# Mutations in a nanobody designed against a heavy metal transporter

The target is a heavy metal transporter from Leptotrichiaceae, possibly a single domain of it.

Target sequence: MKKIVGIEGMSCSHCAKKVEDAFYELPETENVKVNLDDKNAEIEFSSDIDDKIISDLIKSAGYTVTCIKNA

Starting nanobody (the binder), numbered sequentially along the chain: QVQLQESGGGLVQAGDSLRLSCAASGRNFRVLAMGWFRQAPGKEREFVAASGYYTRYADSVKGRFTISRNNAKNTVYLQMNSLKPEDTAVYYCVALVRDEGSYGDGGGRESYWGQGTQVTVSS

Backbone model:
């Protein structure tokens, strides 16, 4: 399962790193790629995960989800 | 690498409580989250609870189980109240970790699992 998550508030590589680590705390996360220039992240999940969990996770890390697309 | 030691399982009656603990040890790692999965005989392993930036519970245990952490000891606890026969399972601790130096360099996340502790709830 691949999702593309738009994320507002990432201004530097340190922010990208925090977002990467946040996604990796979910057991379902297999791979994370954060794209600073595109203001999004590409995540591979081992199983379907509720979009609300993603939104709450990123909010808890200090950022805002702008969109979630299934790829 | 990382080693996990679970404890606190046992045989109890319905309505009883148990507290599981799991300590992570090792060098040169950072813990992103710790949590619990369980597997009943003849069933698939299922998520129970996890604690990181975000604390999450399976619907079947919300309101009865509470996860907590002691970060200084890299230890996670699962307080299980109002136990039911349906909670009977082997409970596995999981730690989701990265090497201290792994930041956006293609390194993934590592999952480490304990040996499991049996929880049996009789009616």
């Amino acid at each position: 399962m691949k999702k593309i998550v738009g994320i507002e508030g990432m201004s530097c590589s340190h922010c990208a790193k925090k977002v990467e680590d946040a996604f990796y705390e979910l057991p379902e996360t297999e791979n994370v790629k954060v794209n600073l220039d595109d203001k999004n992240a590409e995540i591979e999940f081992s199983s379907d995960i509720d979009d609300k969990i993603i939104s709450d996770l990123i909010k808890s890390a200090g950022y805002t989800v702008t969109c979630i697309k299934n790829a | 690498q990382v080693q996990l030691q679970e404890s606190g399982g046992g045989l109890v009656q319905a309505g009883d409580s148990l507290r599981l603990s799991c300590a992570a040890s090792g060098r040169n790692f950072r813990v992103l989250a710790m949590g619990w999965f369980r597997q009943a005989p003849g069933k698939e392993r299922e998520f129970v609870a996890a604690s990181g930036y975000y604390t999450r519970y399976a619907d079947s245990v919300k309101g009865r189980f509470t996860i907590s952490r002691n970060n200084a000891k890299n230890t996670v606890y699962l307080q299980m109240n109002s136990l039911k026969p349906e909670d009977t399972a082997v409970y596995y601790c999981v730690a989701l970790v990265r090497d201290e130096g792994s930041y956006g360099d293609g390194g993934g996340r590592e999952s480490y699992w304990g040996q499991g502790t049996q929880v049996t709830v009789s009616s």

All structures and binding changes below are computational predictions, not measurements.

1. The first mutant combines Y53L and Y54I in CDR2 with S102G in CDR3. Y53 packs on the target's A22, E25 and A61, Y54 touches its D56 and L57, both hydrogen-bond to its E25 through backbone atoms, and S102 grazes its K17. The mutations are predicted to strongly favor binding, and this becomes the best design so far. L53 keeps the old contacts and adds target L57 and S60, while I54 keeps its packing without the hydrogen bonds. Binder G101 gains a backbone hydrogen bond to K17. Aliphatic side chains may fit these helices better than rings, though no mutation is tested alone.

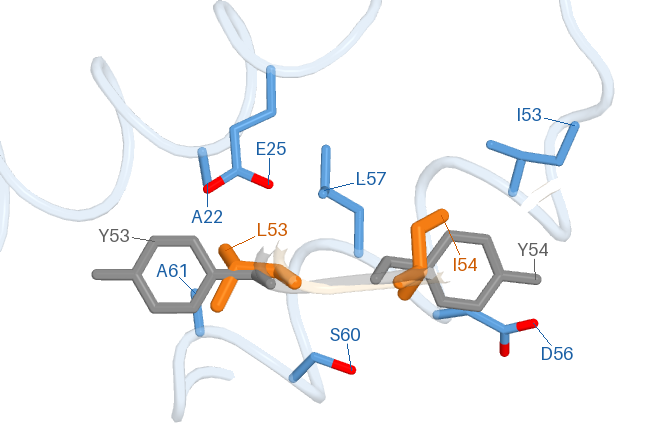
Y53L and Y54I near target A22, E25, D56, L57, S60 and A61, with old side chains gray, new ones orange and target residues blue. Here and below, any dashes link polar atoms that lie close in one sampled model; a bond that most other predictions lack is treated as absent in the text.

2. V31F changes a CDR1 residue that has no stable contact with the target. The mutant is predicted to bind about as well as the best design so far and is not kept. F31 also makes no lasting contact, which may explain the tie.

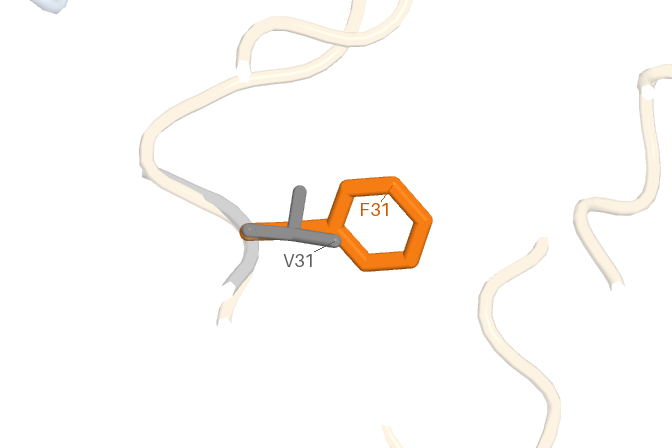
V31F, with no target residue close enough to draw.

3. R30D and L32Y alter CDR1. R30 forms a salt bridge with target D21 near the like-charged K17, and L32 packs on target D21, Y24 and E25. The computed result is a regression. D30 loses touch with the target, and Y32 hydrogen-bonds to D21 but leaves Y24, as does binder R98. An added negative charge near an acidic surface, or poorer packing on Y24, could be responsible.

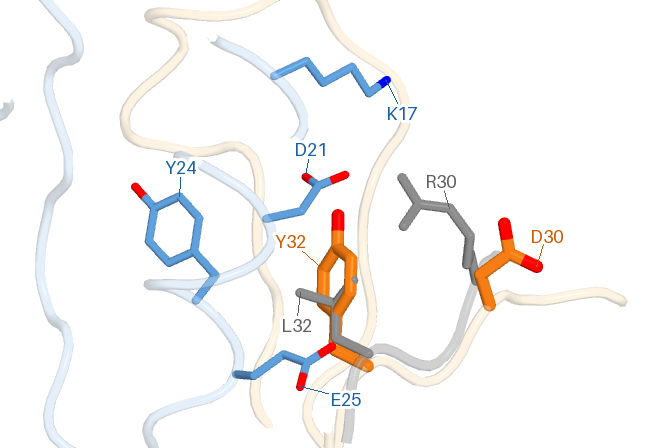
L32Y and R30D near target K17, D21, Y24 and E25.

4. R56L replaces a CDR2 arginine that forms a salt bridge with target E28 and packs on target I53. The mutation is predicted to disfavor binding. L56 holds neither contact, and binder L32 and F37 lose their packing on target E25 and P27. Leucine probably lacks both the reach and the charge this site needs.

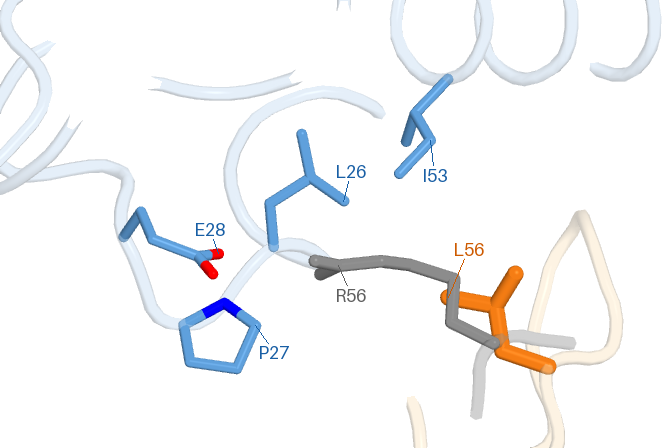
R56L near target L26, P27, E28 and I53.

5. This mutant carries L32F, L53I and R56I. The two leucines flank target E25, with L32 also on Y24 and L53 on A22 and L57, while R56 pairs with target E28. In the prediction it looks like a much worse binder than the best design so far. No reliable bound structure emerges. Losing the arginine probably contributes, as in mutant 4, but the effects cannot be separated.

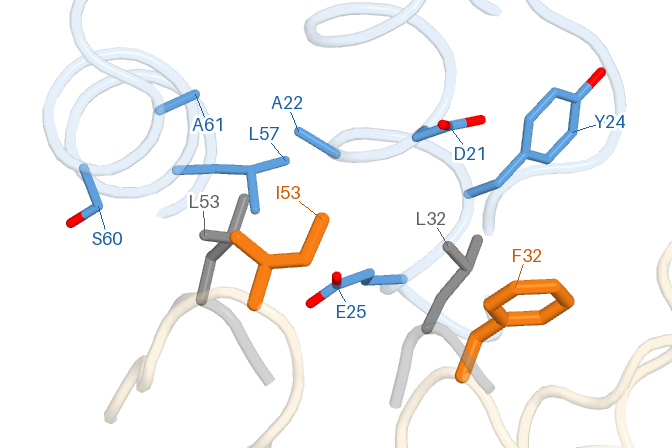
L53I and L32F near target D21, A22, Y24, E25 and L57.

6. G52R in CDR2 is paired with Y103S in CDR3. G52 lies just within reach of target E25, and Y103 packs on target S13, A16, K17 and V34. The modelled outcome is a large regression, with no dependable binding orientation. Arginine may not fit in the glycine's place, and serine offers far less packing surface than tyrosine.

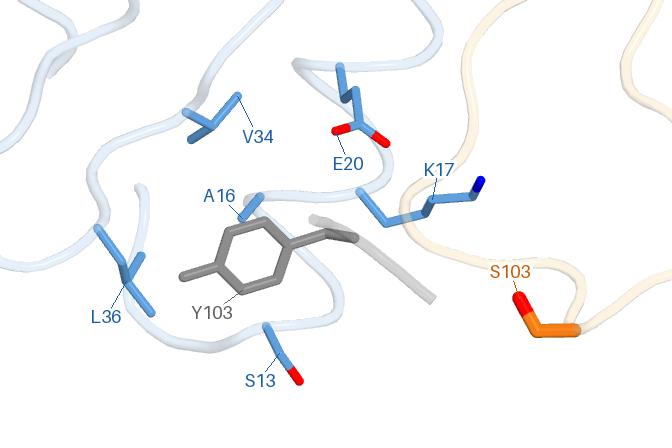
Y103S, laid onto the earlier design's pose, near target S13, A16, K17 and V34.

7. R56L returns alongside R98K in CDR3. R56 pairs with target E28, while R98 forms salt bridges with target E20 and D21 and packs on Y24. Together the mutations are predicted to strongly disfavor binding, and the complex cannot be placed with confidence. The loss exceeds that of R56L alone, suggesting that lysine's charge does not replace arginine's broad, flat guanidinium group here.

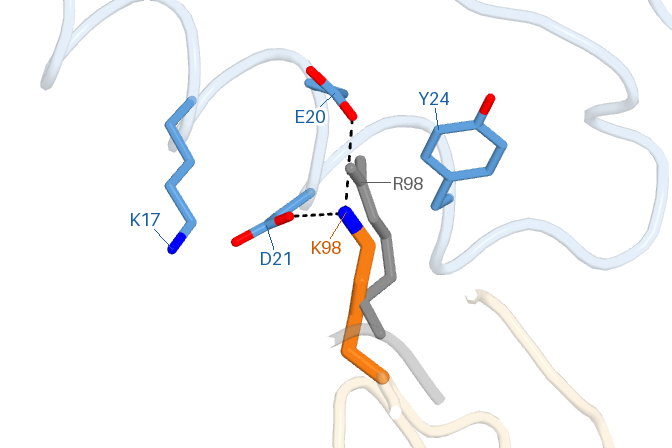
R98K near target K17, E20, D21 and Y24.

8. G106S and G107R replace adjacent CDR3 glycines. G106 has no persistent target contact, and G107 only brushes target Y24. The mutant is predicted to be a better binder and becomes the best design so far. Neither new residue contacts the target steadily. Binder R30 moves away from the like-charged target K17, but L32 loses its packing on E25 and G101 its bond to K17. The contacts do not clearly explain the gain, which might reflect a stiffer loop or added positive charge near an acidic surface.

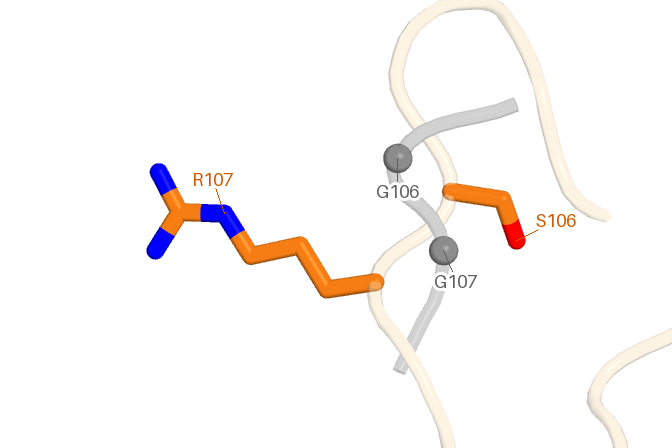
G107R and G106S, with no target residue close enough to draw.

9. V31F is tried again, now alongside S106 and R107, with V31 still off the interface. The computed result is an improvement, and this becomes the best design so far. F31 makes no stable target contact, but binder L32 regains its packing on target E25 and I54 gains a backbone hydrogen bond to it. Given the tie in mutant 2, the effect seems indirect and dependent on the surrounding sequence.

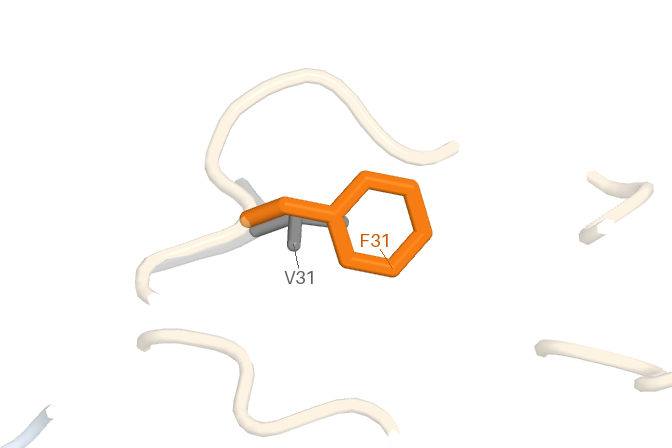
V31F, with no target residue in drawing range.

10. L96F and R98D alter CDR3, where L96 packs on target E25 and P27 and R98 pairs with target D21. The mutations are predicted to disfavor binding. F96 keeps the leucine's contacts. D98 forms a salt bridge with target K17 but sits close to the like-charged D21, and the E25 contacts gained in mutant 9 disappear. Repulsion may outweigh the new salt bridge, although the larger F96 could also contribute.

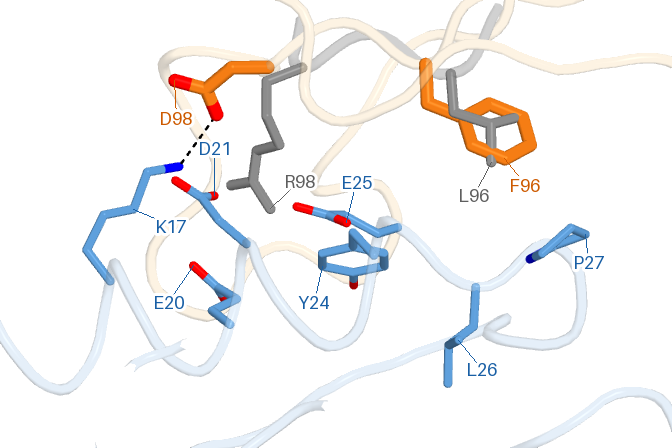
L96F and R98D near target K17, D21, E25 and P27.

11. A33V in CDR1 is combined with S106T and R107S. A33 packs on target E25, while S106 and R107 have no regular target contact. The mutant is expected to bind far worse than the best design so far. V33 hardly reaches E25, binder I54 loses its bond to it, and L96 comes off both E25 and P27. The branched valine may push this region apart, though the CDR3 mutations could share the cost.

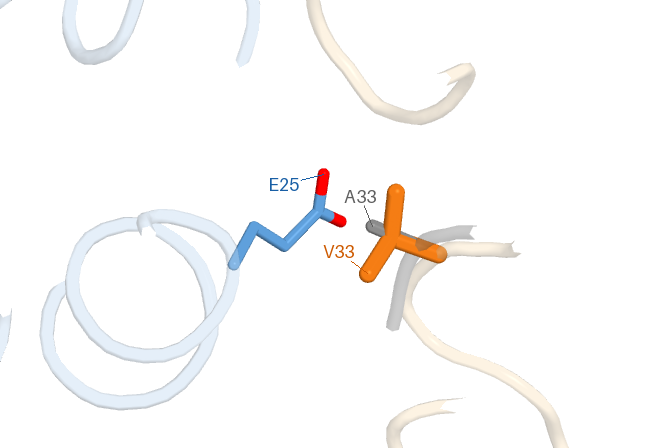
A33V beside target E25.

12. G52Y alone replaces the glycine that lightly touches target E25. The prediction is a large regression, without a credible bound structure. As arginine here also accompanied a large loss, the position probably has no room for a bulky side chain or needs glycine's backbone flexibility.

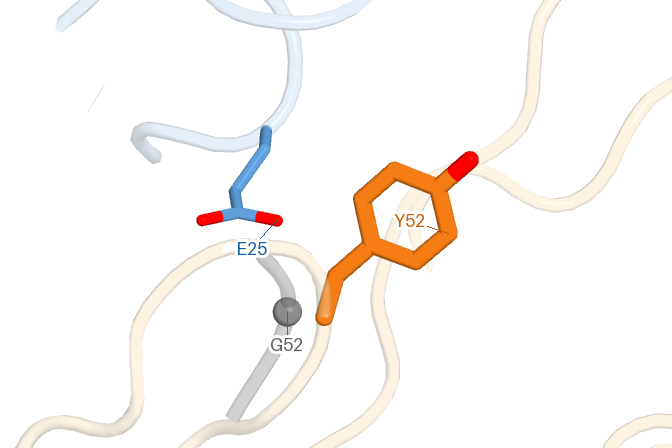
G52Y beside target E25.

13. L32Y, L53F and L96V replace leucines that all pack on target E25 and also cover its Y24, L57 and P27, respectively. The set is predicted to strongly disfavor binding. The resulting pose is too uncertain to assign contacts. Reshaping the packing around E25 from several sides is a plausible cause, but no single mutation can be blamed.

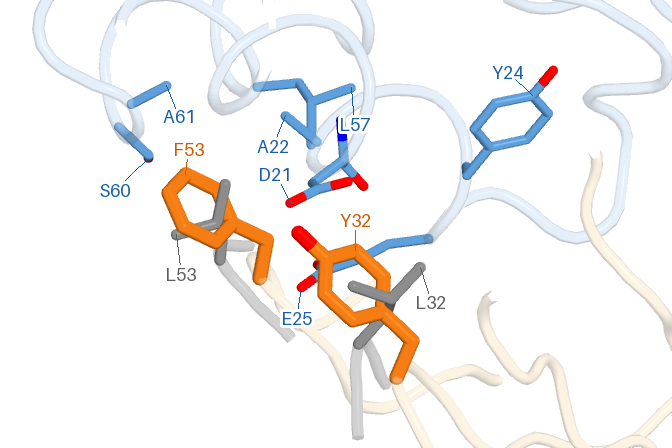
L53F and L32Y near target D21, A22, Y24, E25 and L57.

14. R109Q replaces a CDR3 arginine that packs on target Y24 and hydrogen-bonds to the backbone of Y24, L26 and T29. The mutant is predicted to be a far worse binder. Q109 retains the Y24 and L26 contacts but misses T29. Binder R30, L32 and I54 also lose contacts with target D21, Y24 and E25, respectively. Arginine's length and charge probably suit the backbone carbonyls where this helix ends, anchoring the wider interface.

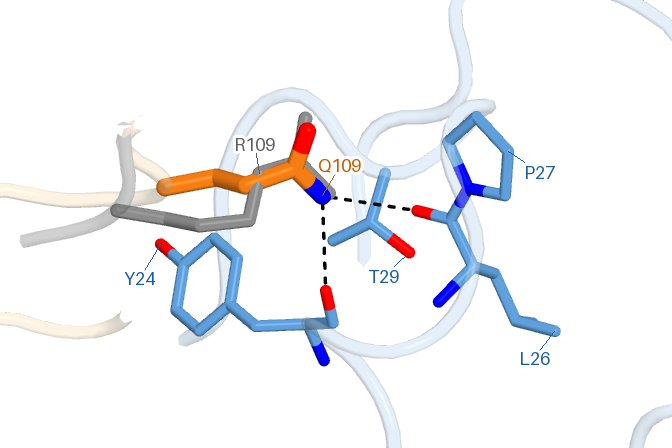
R109Q near target Y24, L26, P27 and T29.

15. R30I removes the CDR1 arginine that pairs with target D21 and lies near K17. The computed result is essentially no change, and the mutation is not kept. I30 has no sustained target contact, while binder Y103 packs on E20 and D21 and hydrogen-bonds to D21. These contacts, and relief of the repulsion with K17, may offset the lost salt bridge. Losing that bridge is therefore unlikely to explain mutant 3 by itself.

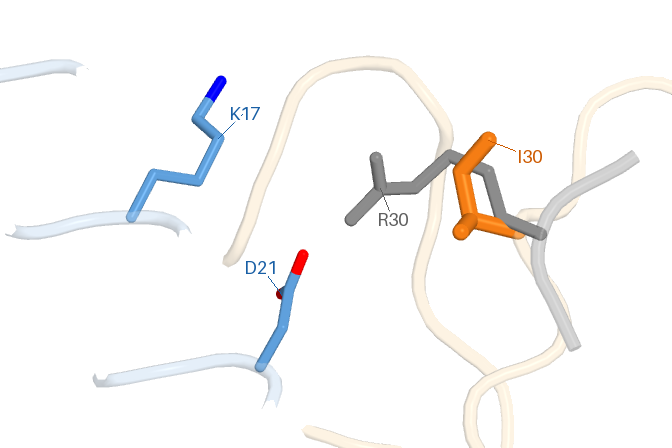
R30I near target K17 and D21.

16. L53F and I54Y put rings back into CDR2. L53 packs on target A22, E25, L57 and A61, and I54 on target D56 and L57. The mutations are predicted to strongly disfavor binding. F53 loses L57 and A61, and binder R56 loses target L26, although Y54 restores a hydrogen bond to D56. As mutant 1 suggested, a close aliphatic fit seems to matter more than this bond.

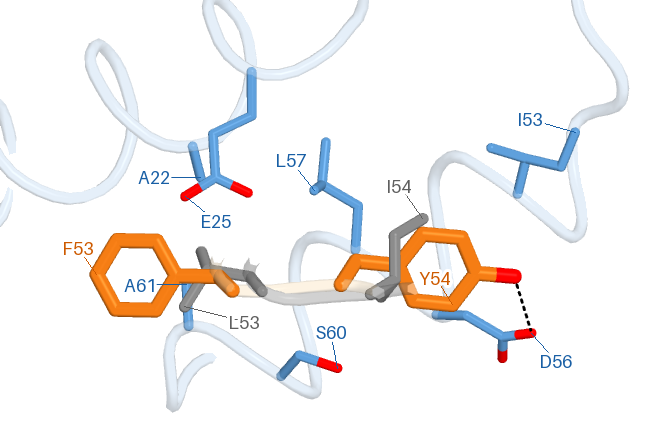
I54Y and L53F near target A22, E25, D56, L57 and A61.

17. L32V, L53Q and R107K are introduced together. L32 covers target D21, Y24 and E25, L53 lies between the target's helices, and R107 makes no firm contact. The mutant is predicted to bind worse than the best design so far. V32 no longer reaches Y24, Q53 leaves A22 and L57, and K107 stays off the interface. The lost hydrophobic packing probably outweighs a new salt bridge between binder D99 and target K17.

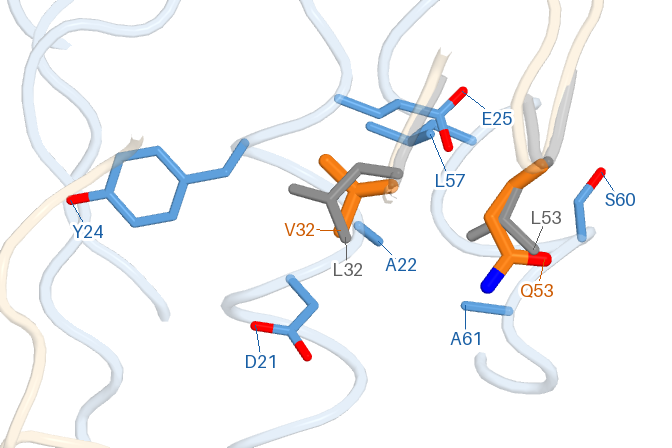
L53Q and L32V near target A22, Y24, E25, L57 and A61.

The best design overall is mutant 9, which carries V31F, Y53L, Y54I, S102G, G106S and G107R. It is predicted to bind far better than the starting nanobody, with moderate confidence in the modelled interface.

Final sequence: QVQLQESGGGLVQAGDSLRLSCAASGRNFRFLAMGWFRQAPGKEREFVAASGLITRYADSVKGRFTISRNNAKNTVYLQMNSLKPEDTAVYYCVALVRDEGGYGDSRGRESYWGQGTQVTVSS

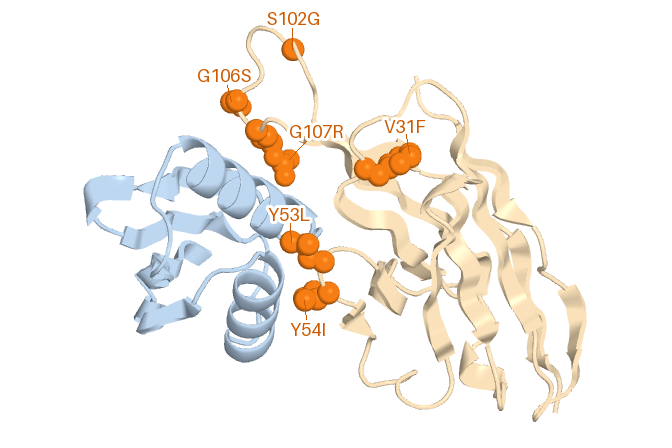
The final complex, with the target pale blue, the binder pale orange and side chains that differ from the start as orange spheres.

Against this target, the predictions favor close packing around E25, bordered by arginines. Binder L53 and I54 suit the helical patch formed by target A22, D56, L57 and A61. Binder L32 covers target Y24, while L96 and framework residue F37 cover P27. Binder positions 52 and 33, next to E25, appear best kept as glycine and alanine.

Single mutations support binder R109 against the target backbone at Y24, L26 and T29, and R56 against E28. R98 opposite D21 is also favored, on evidence from combined mutations, whereas R30 is replaceable by isoleucine. F31 and the S106/R107 pair seem to help indirectly. The predictions argue against bulk at binder position 52 and replacing R56 or R109 with shorter, neutral residues. More tentatively, they disfavor aromatic rings at positions 32, 53 and 54 and acidic residues facing target D21.